# Designing a nanobody against a DUF3862 protein

The target was a DUF3862 domain-containing protein from Lacticaseibacillus pantheris, and the sequence used may represent only one domain of it. The binding site lay across several strands and their neighbouring loops, and the binder was a nanobody (VHH) of 116 residues.

Target sequence: MKTDRKNDITLDAYNKITTSTSYDDVNKQLGEPNSINESVFSGTTTLIAVYMNKDMTQFATITFTNNAVSSKTETNLK

Starting nanobody: EVQLQASGGGLVQAGGSLRLSCAASRSISNIAKDGWYRQAPGKQRELVASILPGNILLYPDSVKGRFAISRDNAENTVYLQMNSLKPEDTAVYYCNTLLKDGRQFWGQGTQVTVSS

Every structure here was computed, and every outcome reflects a prediction about the interface, not a measured affinity. Residues are numbered sequentially along each chain, without an antibody numbering scheme.

In the starting model, the binder's CDR2 lay against the strands, with L52 on target V50, M52 and F59, and L58 on target M1 and V50. K33 in CDR1 rested on target F59 and hydrogen-bonded to the backbone of target M56, while L98 in CDR3 met target T57. The binder's L47, Y59 and D61 gathered around target M1. Each design was made from the current lead, at first this starting nanobody, and compared with it.

## The three CDRs at the site

The first design carried G102Y in CDR3, and it was predicted to come out behind the current lead. The glycine had only grazed target N76, whereas the tyrosine lay against both T75 and N76. Elsewhere, the binder's K33 lost its hydrogen bond to the backbone of target M56. Glycine allows loop shapes that other residues resist, so the added contact may have come at the price of a less suitable fit.

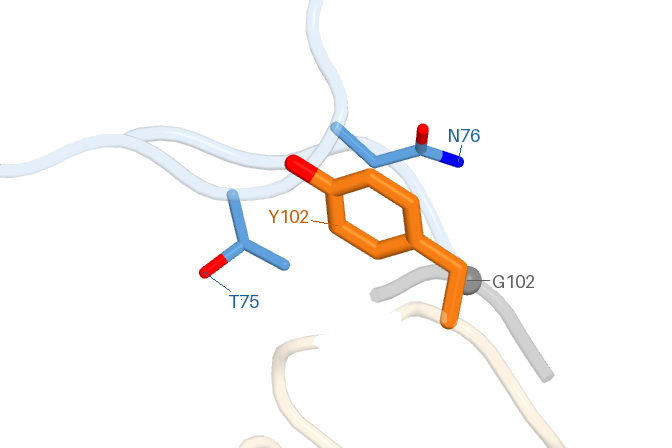
G102Y beside target T75 and N76, with the old side chain in gray, the new one in orange and the target's residues in blue. Each close-up shows one of several predicted models, with close polar atoms joined by dashes; the text counts only contacts that most of the models share.

The L52Y variant, edited in CDR2, was dropped, with far worse predicted binding. Leucine had sat on the nonpolar patch of target V50, M52 and F59, and with tyrosine the binder could not be placed reliably. One possible reason was the hydroxyl group, which is costly to bury without a hydrogen-bond partner.

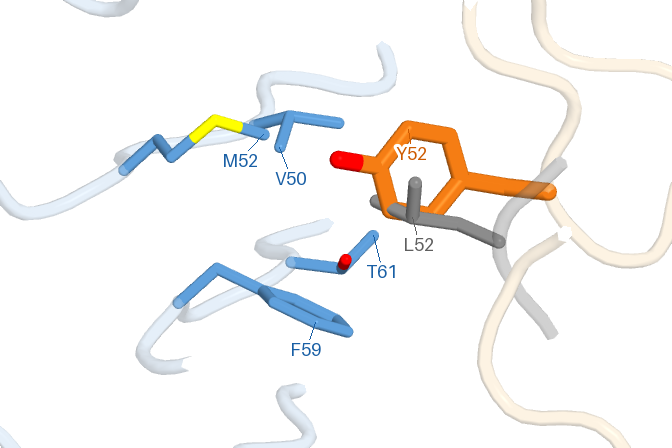
L52Y with target V50, M52, F59 and T61.

With K33R in place in CDR1, predicted binding fell. Arginine kept the hydrogen bond to the backbone of target M56 but no longer rested on target F59. The binder's L98 picked up contact with F59, while its L47 lost target M1 and its L52 lost target M52. The charge was unchanged, so the broader tip of arginine may have disturbed the nonpolar packing nearby.

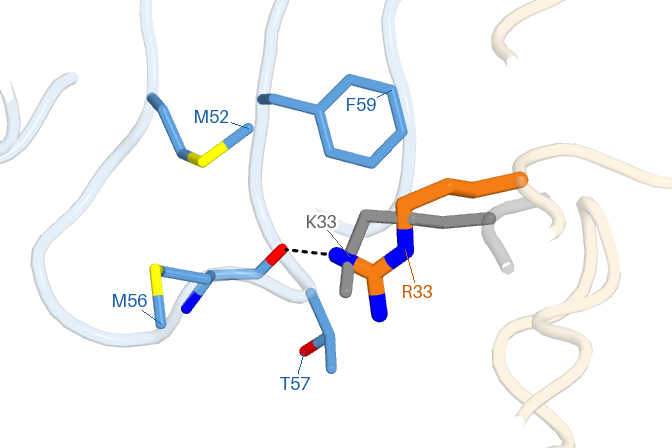
K33R with target M52, M56, T57 and F59.

Y59D, in the binder's CDR2, was computed to finish far behind the current lead. The tyrosine had formed a backbone-to-backbone hydrogen bond with target M1, and the variant had no dependable binding position. Aspartate has the same backbone atoms, so that contact alone did not explain the result. The aromatic ring may have helped hold this stretch of the nanobody in shape.

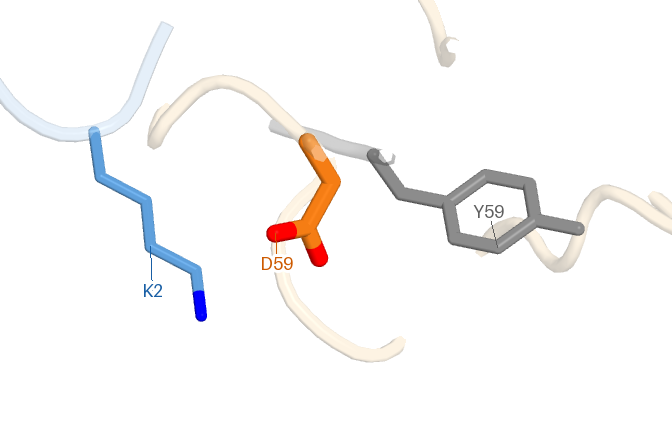
Y59D near target K2.

The variant combining P53I and L58F, both in CDR2, was rejected, as it was expected to bind far worse. The binder's P53 had brushed target F59, and its L58 had lain against target M1 and V50. After the edits, no trustworthy arrangement of the complex emerged. Removing proline loosens a backbone and phenylalanine needs more room than leucine, but this design could not show which mattered.

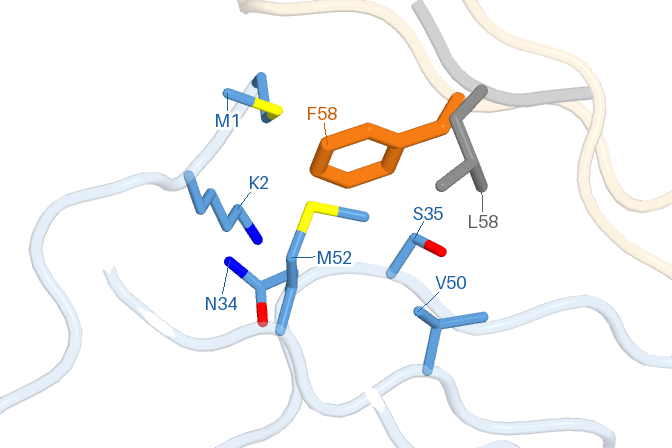
L58F among target M1, K2, N34, S35, V50 and M52.

With Q104D in CDR3, modelled binding weakened. Glutamine and aspartate alike made only marginal contact with target T57, yet the hydrogen bond from the binder's K33 to target M56 disappeared. The new negative charge may have influenced that lysine, although the local contacts offered no clear explanation.

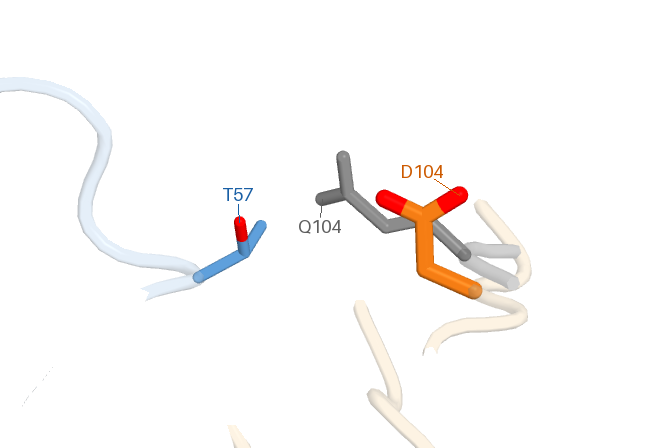
Q104D beside target T57.

## CDR2 and its surroundings

L52E was predicted to land far behind the current lead. Where the binder's leucine had covered target V50, M52 and F59, glutamate left the complex without a reliable pose. A carboxylate gives up favorable interactions with water when buried, and these nonpolar side chains probably offered nothing in return.

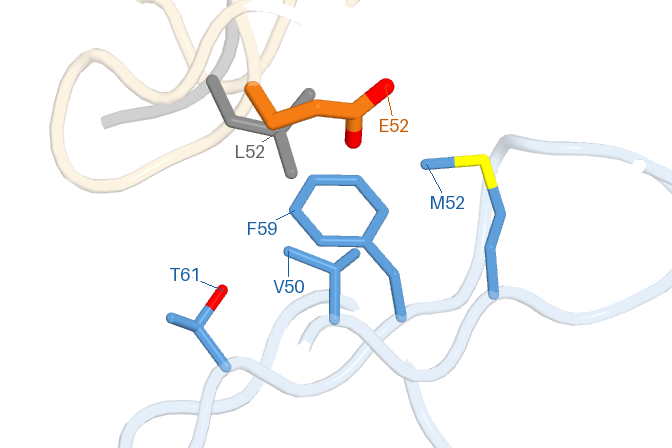
L52E, with the variant laid onto the earlier design's pose, beside target V50, M52, F59 and T61.

The I56T variant was set aside because its predicted binding was worse. The binder's isoleucine had lightly touched target I48, V50 and T61, and threonine kept only a faint contact with V50. Both residues branch at the beta carbon, but threonine carries a hydroxyl, which plausibly suited the hydrocarbon surface of I48 and V50 less well.

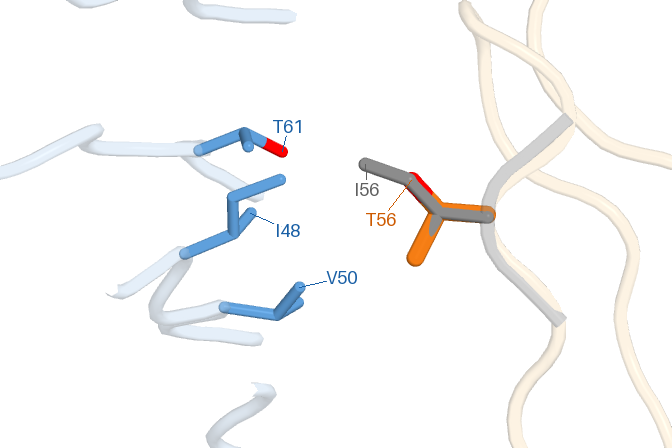
I56T with target I48, V50 and T61.

With I56V and L58G together, computed binding fell sharply. The binder's I56 had skimmed target I48, V50 and T61, and its L58 had rested on target M1 and V50, but the variant could not be positioned with confidence. Valine trimmed away a single carbon, whereas glycine removed a whole side chain and freed the backbone. L58G was therefore the likelier cause on chemical grounds, though the edits were not separated.

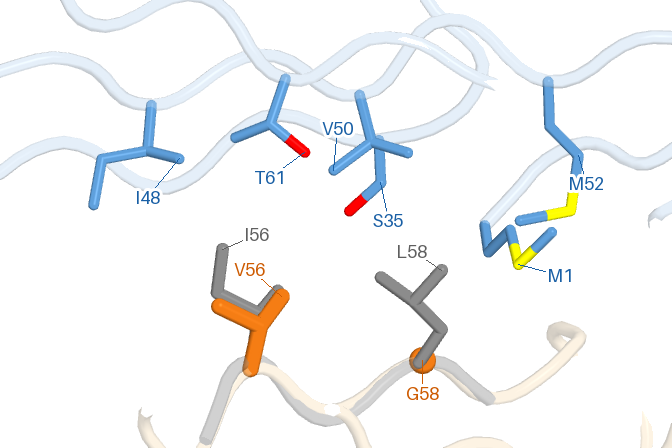
I56V and L58G, with the variant laid onto the earlier design's pose, near target M1, S35, I48, V50, M52 and T61.

Y59R was expected to come out far behind the current lead. The binder's tyrosine had held target M1 through its backbone, and with arginine no convincing complex formed in the model. Opposite charges had now fared alike at this position. That suggested the trouble lay in losing the tyrosine, perhaps as a structural support, whatever the sign of the charge replacing it.

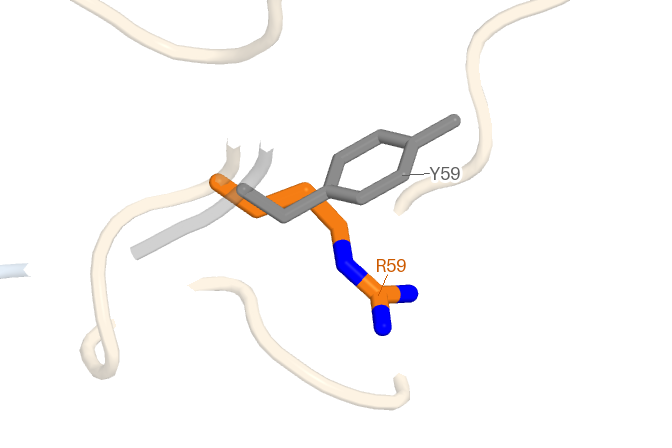
Y59R, with no target residue close enough to be drawn.

The L52T variant was discarded, its predicted binding being far worse. The binder lost the leucine that had lain on target V50, M52 and F59, and its placement became uncertain. Tyrosine, glutamate and threonine differ greatly in size, but each has a side-chain oxygen. The simplest inference was that this patch preferred a wholly nonpolar partner.

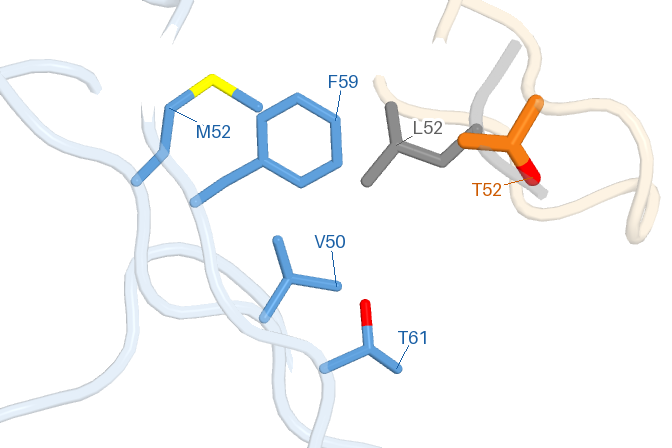
L52T, with the variant laid onto the earlier design's pose, beside target V50, M52, F59 and T61.

## CDR1, CDR3 and the target's loop edge

With K33M in CDR1 and G102D in CDR3, predicted binding dropped steeply. The binder's K33 had bonded to the backbone of target M56 and rested on F59, while its G102 had grazed target N76. The variant yielded no reliable pose. Methionine lacks lysine's amino group, and aspartate adds charge while restricting the backbone, so either edit could have contributed.

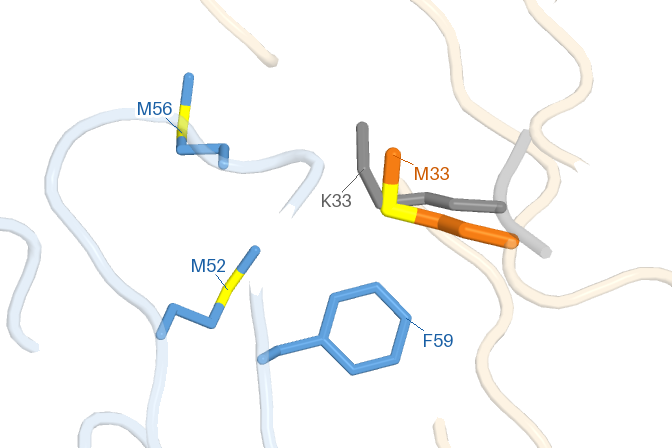
K33M with target M52, M56 and F59.

D101G, in CDR3, was predicted to come out ahead of the current lead. The aspartate had made no consistent contact with the target, whereas the glycine hydrogen-bonded through its backbone to target N76. The backbone of the binder's L99 also bonded to N76, and its P53 settled against target F59. Glycine's flexibility, or the removal of a charge, may have let the loop approach more closely. This design became the current lead, and D101G was carried forward.

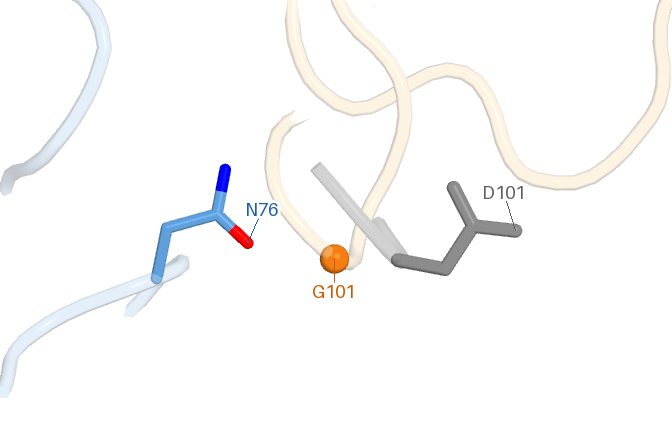
D101G beside target N76.

The L98Q variant, also in CDR3, was dropped, since it was computed to bind far worse. Glutamine kept leucine's contact with target T57 and added a hydrogen bond to that residue's backbone. However, the binder's K33 stopped packing against target M56, and its L99 lost the backbone bond to target N76. In this pose, forming the new bond apparently disturbed more than it supplied.

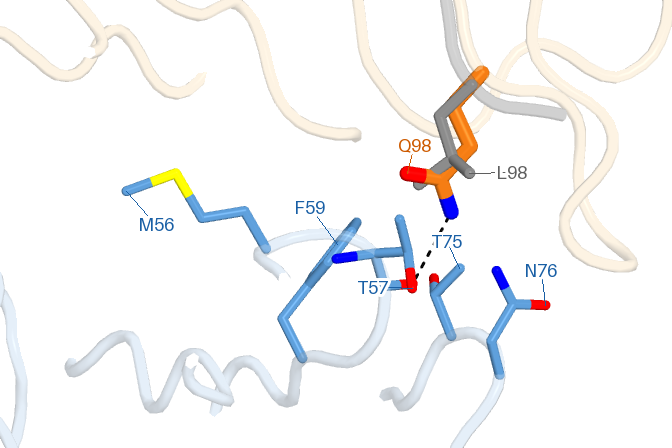
L98Q with target M56, T57, F59, T75 and N76.

## The strand face and the adjoining loop

With L52F and I56V together in CDR2, predicted binding rose. The binder's F52 lay on target V50 and F59, though without leucine's contact with target M52. Its V56 packed against target S35, I36, I48 and V50, where isoleucine had only skimmed the surface. The binder's A32 gained target F59 and T75, and the backbone of its G54 bonded to target N37. In exchange, K33 lost its packing on target M56, P53 left target F59, and L99 lost its bond to target N76.

Such widespread changes suggested that the nanobody had reseated itself on the strands. Phenylalanine is essentially tyrosine without the hydroxyl, which fitted the idea that polarity mattered more than bulk at binder position 52. Neither edit was tested alone, so the credit belonged to the pair, and both were carried into the new current lead.

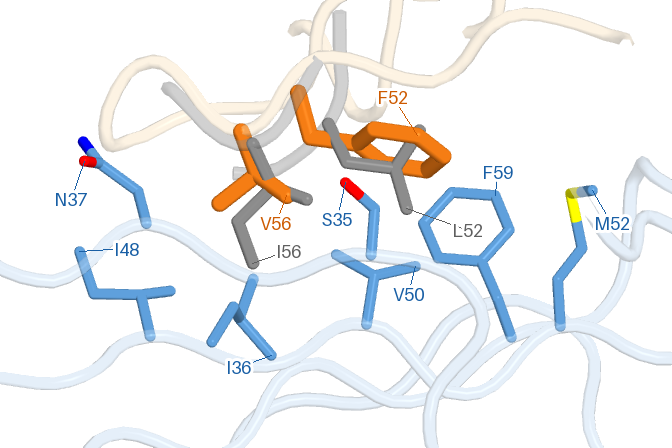
I56V and L52F, with the old binder laid onto the new pose, among target S35, I36, N37, I48, V50, M52 and F59.

L98Q, made this time on the lead carrying L52F, I56V and D101G, was predicted to finish ahead of it. The binder's leucine now lay against target T57 and F59, and glutamine preserved both contacts while bonding to the backbone of T57. The binder's K33 lost its hydrogen bond to target M56, so that bond was evidently not essential. The contacts that L98Q had disrupted earlier were already absent from this lead, which may explain why the same edit now helped. It was kept.

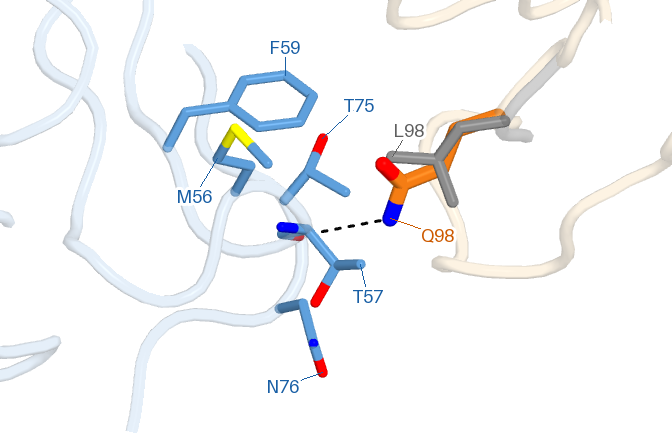
L98Q with target M56, T57, F59, T75 and N76.

## The complete interface

That design was the best overall, carrying L52F, I56V, L98Q and D101G. It was predicted to bind far better than the starting nanobody, and its interface was modelled with confidence.

Final nanobody: EVQLQASGGGLVQAGGSLRLSCAASRSISNIAKDGWYRQAPGKQRELVASIFPGNVLLYPDSVKGRFAISRDNAENTVYLQMNSLKPEDTAVYYCNTQLKGGRQFWGQGTQVTVSS

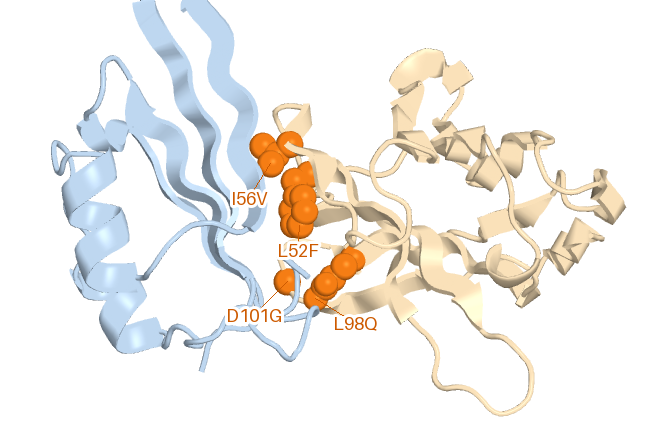
The whole final complex, with the target in pale blue, the binder in pale orange and the side chains that differ from the start as orange spheres.

The predictions favored nonpolar cover for the target's strand face. In the final model, the binder's F52 lay on target V50, M52 and F59, its V56 on target S35, I36, I48 and V50, and its L58 on target N34, S35 and M52. The binder's A32 and K33 also leaned on target F59, while framework residues L47 and P60 met target M56 and M1, respectively.

Around this core, the predictions favored hydrogen bonds, from the backbones of the binder's G54 and L57 to target N37 and S35, and from its Q98 to the backbone of target T57. Glutamine at 98 helped only once F52 and V56 were present. Glycine was preferred to aspartate at binder position 101, although its bond to target N76 did not persist in the final model.

The predictions argued against polar or charged side chains at binder position 52, threonine at 56, charged replacements for Y59, and the edits K33R, G102Y and Q104D. Keeping P53 and L58 also looked prudent, though they were changed only in paired edits. Overall, they favored a binder with a nonpolar CDR2 surface seated on the strands and hydrogen-bond partners around its rim.